Substitutions in a minibinder designed against ADP-ribosylation/crystallin J1

The target is ADP-ribosylation/crystallin J1 from Pseudomonadota, with the sequence: MKLYRPTGQKELALVAQNGWTAWPPRLPDQPIFYPVMTFAYAEKIARDWNSVLPAPDNLGFVTKFEISEETAARYPVELAGGKDHAELWVPAEELDAFNAGIIGKIEVVARYKDGAFIDEA

The starting minibinder has the sequence: SKRFEKALKVYRKYARKAKKKLEKKGEFTLDELIEAMLEENPELREKYSDKYYNPFDVYKYLIIVARELLKNR

Folding the sequences together gives this model.
């Protein structure tokens, strides 16, 4: 199953420190980890939410990764208020098992700053 | 958890306040309600960037409470 996650520079740095194979642990007040199922949903959040935060946090990234079908079967798809908002709800205590189900590496597939796409070329 | 439910109570208040303003306009979308919540409470963007590695997970509180409100209308 292909998944996406909108993120900022701070979380992305932690993903890089882990070798691009795992998401960092949840903070105490973050009981759920939210991967999303479409590029369009992740792009909206990375562009319009992460990238418009106050400097120096004004960067947004869309990441892409794949999970095993065994892992995917554990989490029903949740809709967040429309057909374009499909996501999984992974409890914080299950994140280690979820990370073990990641196939290959987490990839950055789009970057944004101040509400605008950043051209990698 | 108790912290999650306490946070939802705060965001539910934001959602109700924003809904009252949008009702003068007529129909509104989930996204319009979320933007109205942020316009009424601009400090939320700043609070998110200070507290969390990825504020998207806190943005989900806004989505959850906005969806609850639209489901119940």
């Amino acid at each position: 199953m292909k998944l996406y996650r909108p993120t900022g520079q701070k979380e992305l740095a932690l993903v890089a420190q882990n070798g691009w194979t795992a998401w960092p642990p949840r903070l105490p007040d973050q009981p759920i980890f939210y991967p999303v199922m479409t590029f369009a949903y992740a792009e909206k959040i990375a562009r319009d939410w992460n990238s418009v935060l106050p400097a120096p946090d004004n960067l947004g990234f869309v990441t892409k990764f794949e999970i095993s079908e065994e892992t995917a079967a554990r989490y029903p798809v949740e809709l967040a208020g429309g057909k374009d908002h499909a996501e999984l709800w992974v409890p914080a205590e299950e994140l280690d098992a979820f990370n073990a189900g990641i196939i290959g590496k987490i990839e950055v597939v789009a970057r944004y700053k101040d509400g605008a796409f950043i051209d990698e070329a | 958890s108790k912290r999650f439910e306490k946070a939802l109570k705060v965001y539910r208040k934001y959602a109700r306040k924003a809904k009252k303003k949008l009702e003068k306009k007529g129909e509104f979308t989930l996204d319009e309600l979320i933007e109205a919540m942020l316009e009424e409470n601009p400090e939320l963007r700043e609070k998110y960037s200070d507290k969390y590695y990825n504020p998207f997970d806190v943005y989900k509180y806004l989505i959850i409470v906005a969806r609850e409100l639209l489901k119940n209308r």

All structures and outcomes here are computed predictions, and none is confirmed by experiment.

Trial 1 makes two substitutions in helix 4 of the binder, F56I and I64R. F56 rests against target P6, Y34, V36 and I45, and I64 against target W89. The variant is a poorer predicted binder and is set aside. It cannot be placed reliably on the target, so no contacts are available to explain the loss.

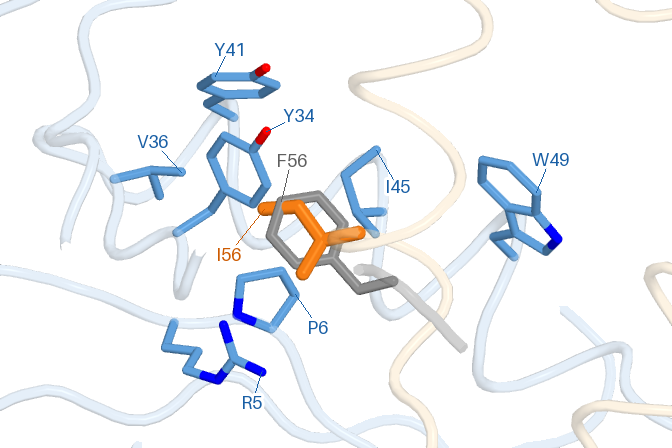
F56I beside target P6, Y34, V36 and I45, with the old side chain gray, the new one orange and target residues blue. The close-ups each come from a single predicted structure, whose polar contacts are dashed; the discussion ignores those that don't recur across predictions.

Trial 2 combines F4L in helix 1 with P55S in the loop before helix 4. F4 touches target P31, and P55 touches target L53. The modelled interaction gets stronger, and this variant becomes the parent sequence. L4 lies against target W89, while S55 hydrogen bonds to target W49 through both backbone and side chain. Serine offers a backbone NH and a hydroxyl that proline lacks, a plausible source of the gain, although L4 may also contribute.

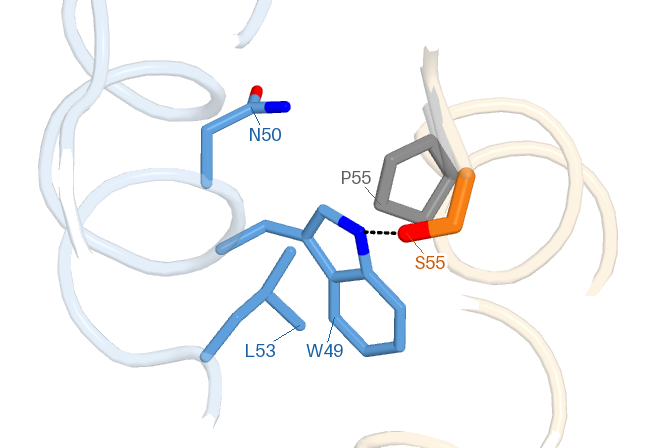
P55S with target W49, N50 and L53.

Trial 3 tests K60I in helix 4, where the lysine lies along target Y34 and E87 and forms a salt bridge with the latter. Predicted binding is essentially unchanged, and the parent sequence keeps K60. Isoleucine touches the same two residues without the salt bridge, which suggests that nonpolar contact can stand in for the charge.

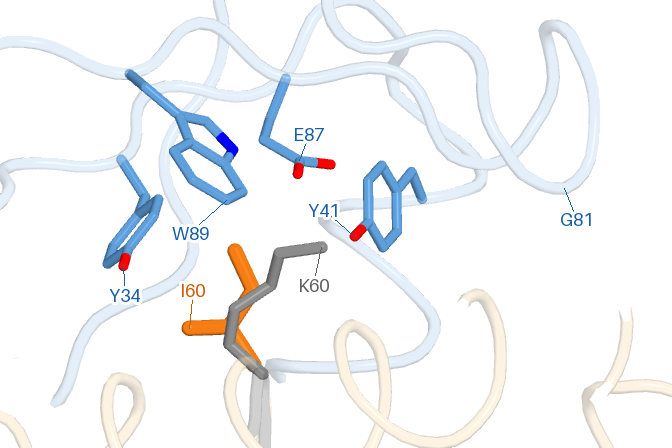
K60I with target Y34, Y41 and E87.

Trial 4 introduces N54G and F56D. In the binder's loop, N54 hydrogen bonds to the backbone of target P6 and to target T7, E11 and N50, while F56 contacts target R5, P6, Y34 and I45. The result is a poorer predicted binder, which is dropped. Glycine retains only a backbone hydrogen bond to target Q30. D56 pairs with target R5 but sits near the like charge of target E11. Either the missing amide or the exchange of a ring for a carboxylate could account for the decline.

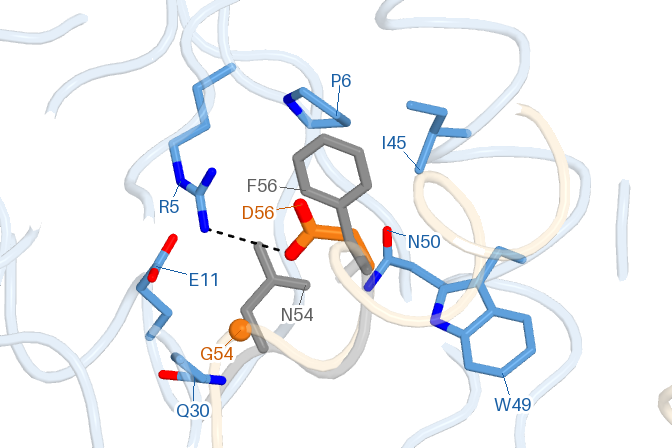
N54G and F56D with target R5, P6, E11, Q30 and N50.

Trial 5 pairs N54Y, at the same hydrogen-bonding asparagine, with D57H in helix 4. Binder D57 forms a salt bridge with target R26 and touches target Y34. The modelled interaction gets far weaker, and the parent sequence stands. No dependable arrangement of the complex emerges. Tyrosine may be too large for the asparagine's polar site, but its effect cannot be separated from that of the histidine.

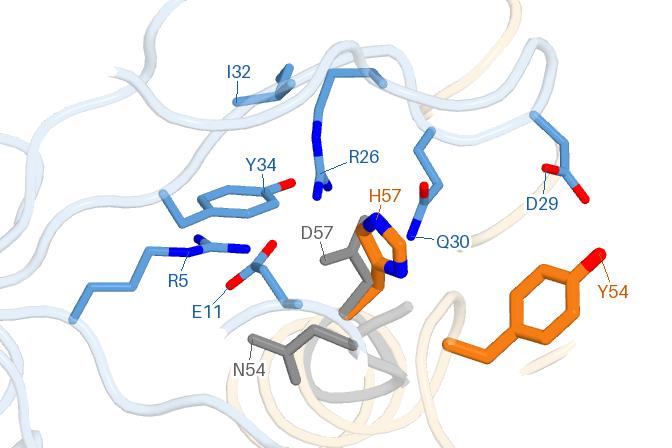
N54Y and D57H laid onto the earlier design's pose, with target E11, R26, Q30 and Y34.

Trial 6 makes the single substitution Y59S in helix 4, where the tyrosine lies over target I45 and W49. This variant is a much poorer predicted binder and is discarded. Its position on the target is uncertain, but the likely cause is that serine is too small and polar to cover this hydrophobic surface.

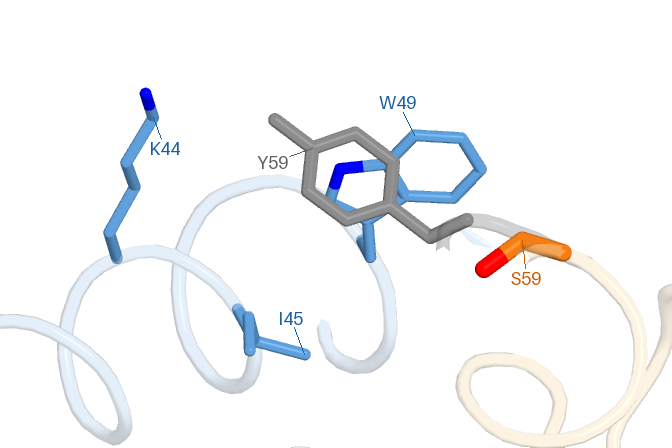
Y59S with target K44, I45 and W49.

Trial 7 turns to R67Y, late in helix 4, where arginine touches target G81. The modelled interaction gets stronger, and Y67 enters the parent sequence. The tyrosine spans target A80, G81 and G82. With so little side-chain bulk, this target loop probably presents exposed backbone that suits a flat ring better than a flexible, charged chain.

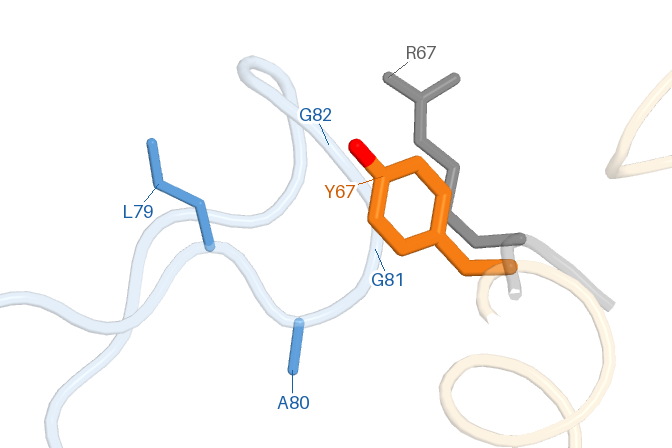
R67Y with target A80, G81 and G82.

Trial 8 joins L38F in helix 2 to L62M in helix 4. L38 contacts target W49, whereas L62 has no consistent partner on the target. Together they give a poorer predicted binder, and neither is kept. F38 still meets W49 and M62 makes no lasting contact, but binder D57 loses its salt bridge to target R26. The larger ring may shift the binder, though the contacts establish no cause.

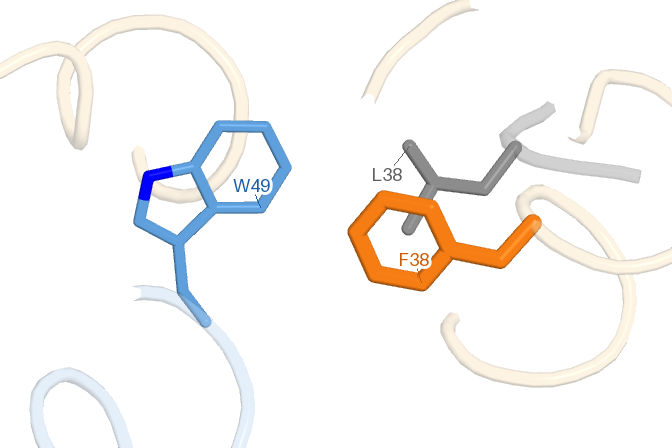
L38F with target W49.

Trial 9 tests R45W in helix 3 and Y61V in helix 4. R45 leans on target W49 and L53, and Y61 only grazes target D29, P31 and Y34. The modelled interaction gets much weaker, so the parent sequence is retained. W45 contacts target P54 instead, V61 merely brushes Y34, and binder S55 and V58 each lose a contact with W49. Disturbed packing around that tryptophan is a reasonable explanation, and either substitution could cause it.

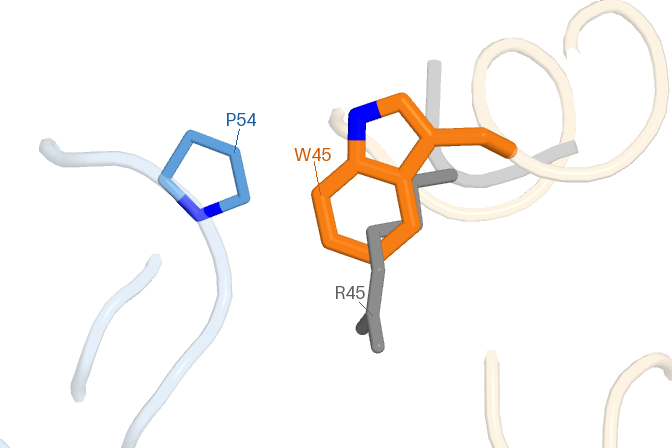
R45W near target P54, with the old binder laid onto the new pose.

Trial 10 brings K60I and L62M together. K60 contacts target Y34, hydrogen bonds to Y41 and pairs with E87, while L62 still lacks a steady contact. The variant is a better predicted binder and becomes the parent sequence. I60 stays against Y34 and E87, and binder M62 and F56 now reach target W49 as binder L38 leaves it. Flexible methionine may fit the tryptophan well, but neither substitution gave a gain in its earlier setting, so the benefit may depend on context.

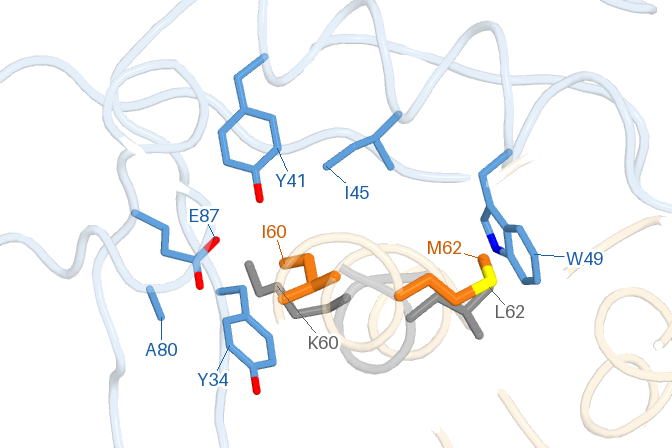
K60I and L62M with target Y34, Y41, W49 and E87.

Trial 11 combines E46A in helix 3 with the reversion I60K. E46 rests on target P54, and I60 on target Y34 and E87. The modelled interaction gets weaker, and both substitutions are rejected. A46 scarcely reaches P54, while K60 recovers its salt bridge and hydrogen bonds to target Y41 and the A80 backbone. These polar contacts may not repay the cost of removing water from the lysine, or the shorter side chain at position 46 may be responsible.

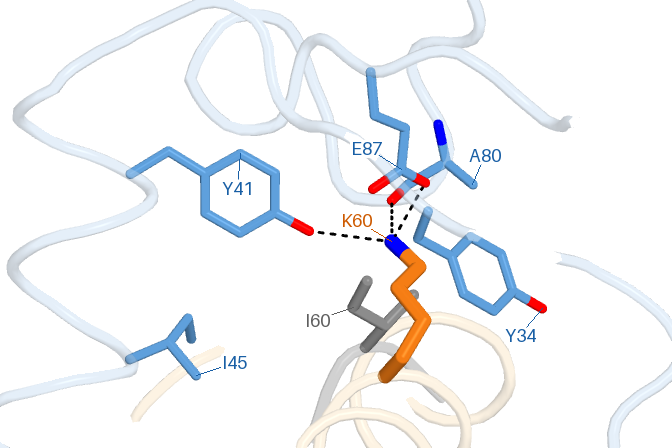
I60K with target Y34, Y41, A80 and E87.

Trial 12 makes I63L in helix 4, where isoleucine sits among target Y41, G81 and H85. Leucine gives a poorer predicted binder, and I63 stays. L63 keeps those neighbors and adds target A80, but binder F56 loses target W49 and binder R45 loses target L53. The different branching perhaps alters how the binder is seated.

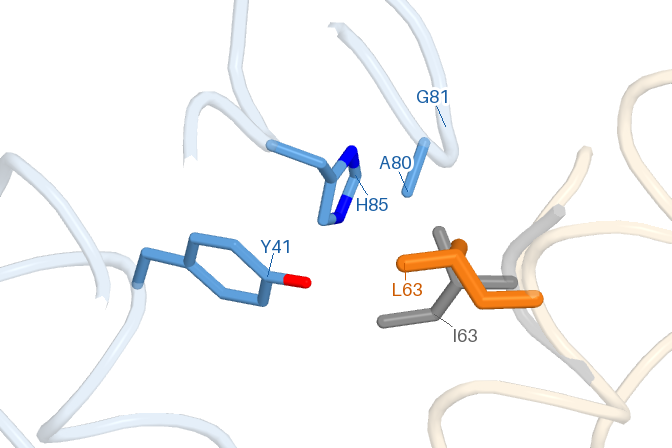
I63L with target Y41, A80, G81 and H85.

Trial 13 restores two starting residues through L4F and Y67R. L4 contacts target I32 and W89, and Y67 covers target G81 and G82. The modelled interaction gets far weaker, leaving the parent sequence in place. F4 has the same partners as leucine, whereas R67 touches only target A80. This agrees with the advantage of tyrosine in trial 7, although F4 may share in the loss.

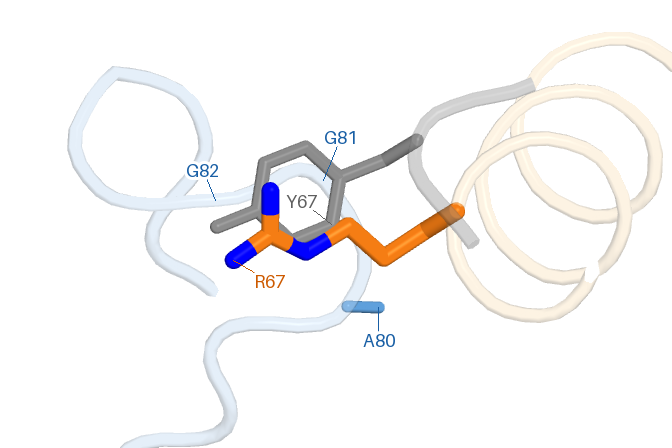
Y67R with target A80, G81 and G82.

Trial 14 couples R3E in helix 1 with I64R. R3 touches target P31, and I64 now touches target A80. The variant is neither a better nor a poorer predicted binder and is not adopted. E3 makes no regular contact, while R64 reaches target A80 and W89. Both positions appear tolerant, which points to F56I as the likelier liability in trial 1, although the parent sequence has since changed.

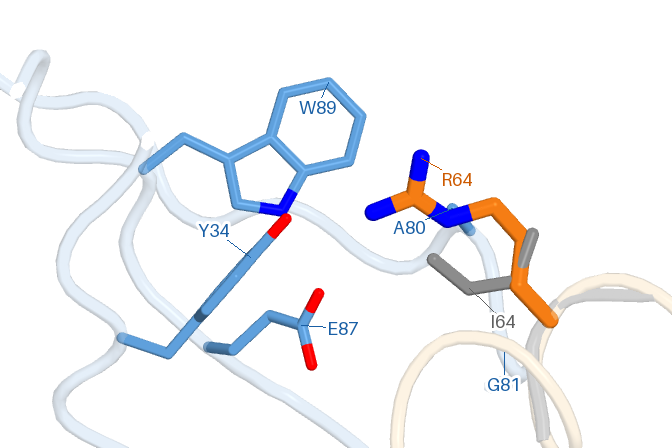
I64R with target A80 and W89.

Trial 15 tests N54Y with I63M. N54 holds its hydrogen bonds to target P6, T7, E11 and N50, and I63 contacts target Y41, G81 and H85. A much poorer predicted binder results, and it is discarded. Y54 lies against target L27 and Q30 with none of those bonds, and M63 loses Y41. Every replacement of N54 has accompanied a decline, suggesting that its small amide matters, though none was made alone.

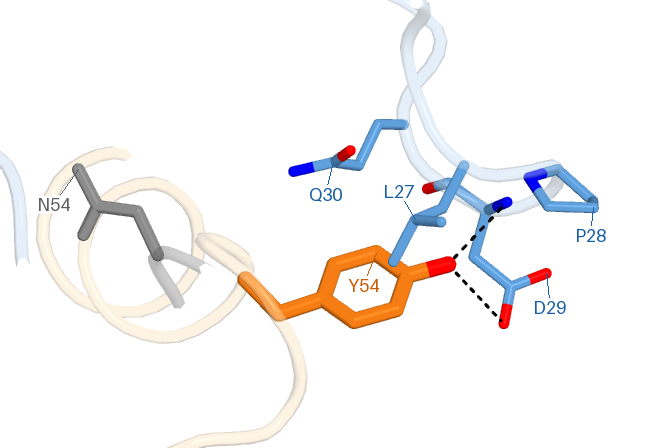
N54Y near target L27 and Q30, with the old binder laid onto the new pose.

Trial 16 introduces Y48N in helix 3 and D57Q. Y48 only skims target D29, while binder D57 pairs with target R26 and touches target Y34. The modelled interaction holds about level, and the parent sequence is unchanged. N48 has no stable contact, and Q57 keeps Y34 without the salt bridge. That bridge thus seems dispensable here, and its loss is unlikely to explain trial 8 by itself.

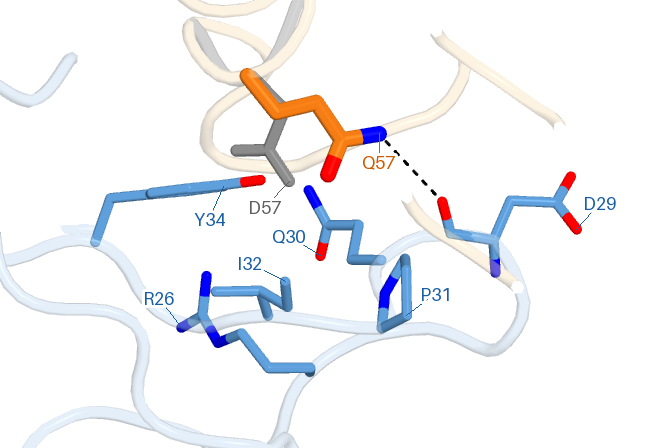
D57Q with target R26 and Y34.

Trial 17 makes Y53K in the binder's loop. The tyrosine contacts target K10, E11, L14 and P24, and its backbone hydrogen bonds to that of E11. Predicted binding hardly moves, and Y53 is retained. Lysine preserves all of these except the P24 contact, so the backbone bond and a long side chain may matter more than aromaticity.

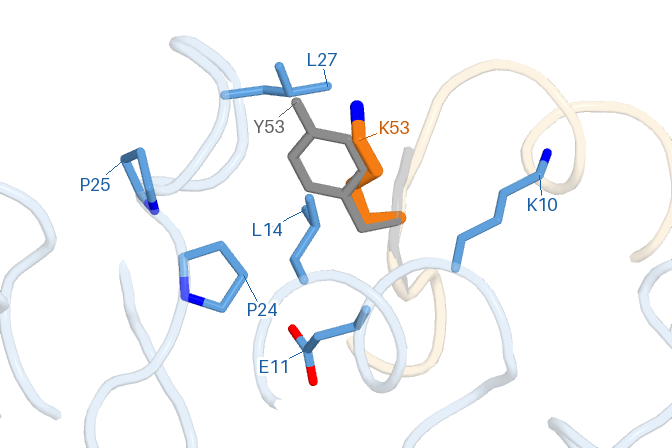
Y53K with target K10, E11, L14 and P24.

Trial 18 combines F56I and D57V. F56 is surrounded by target R5, P6, Y34, I45 and W49, and binder D57 engages target R26 and Y34. The modelled interaction gets much weaker, and the pair is rejected. I56 reaches only P6 and I45, and V57 only Y34. Since the salt bridge could be spared in trial 16, the missing ring is the likelier cause, although valine, a poor helix former, may add to it.

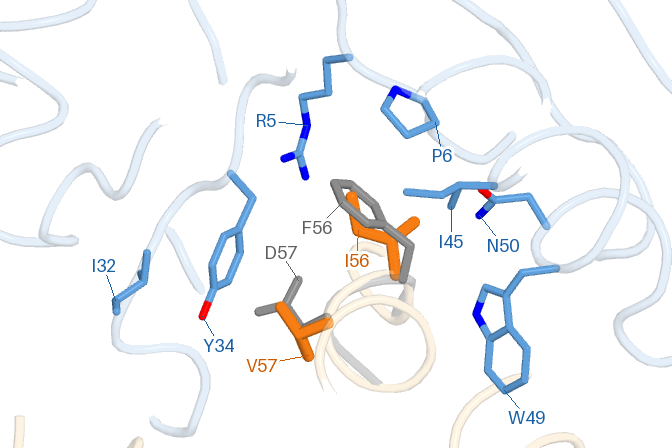
F56I and D57V with target R5, P6, Y34, I45 and W49.

The best design overall is that of trial 10, which carries F4L, P55S, K60I, L62M and R67Y. It is a far better predicted binder than the starting design, and its interface is modelled with confidence.

Its sequence is: SKRLEKALKVYRKYARKAKKKLEKKGEFTLDELIEAMLEENPELREKYSDKYYNSFDVYIYMIIVAYELLKNR

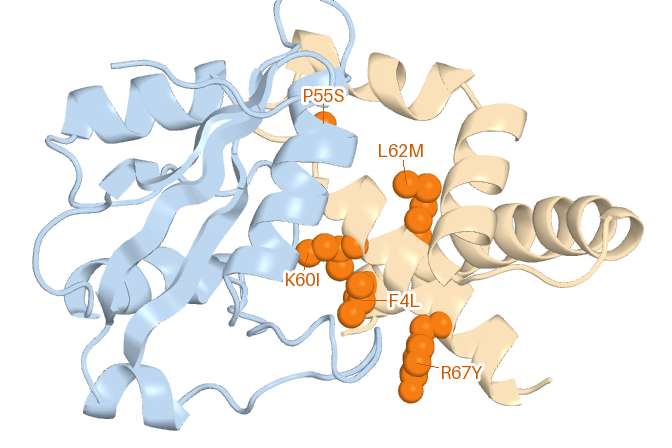
The final complex, with the target pale blue, the binder pale orange and side chains that differ from the start as orange spheres.

Against this target, the predictions favor an interface carried by helix 4 and the loop before it. In the loop, they favor asparagine at position 54, bonding to target P6, T7, E11 and N50, and serine at 55, bonding to target W49. In the helix, they favor aromatic rings at 56 among target P6, Y34 and I45, at 59 over target I45 and W49, and at 67 on target G81 and G82. Isoleucine is preferred to leucine at 63, and isoleucine at 60 with methionine at 62 completes the nonpolar face. The preferences at 59, 63 and 67 rest on single substitutions, while the others are inferred from pairs.

The predictions disfavor removing those rings, placing glycine or tyrosine at 54 and, less certainly, putting bulky aromatics at 38 or 45 near target W49. Binder positions 3, 48, 53 and 64 appear more permissive, and salt bridges from 57 and 60 seem to matter less to modelled binding than close packing and the hydrogen bonds of the loop.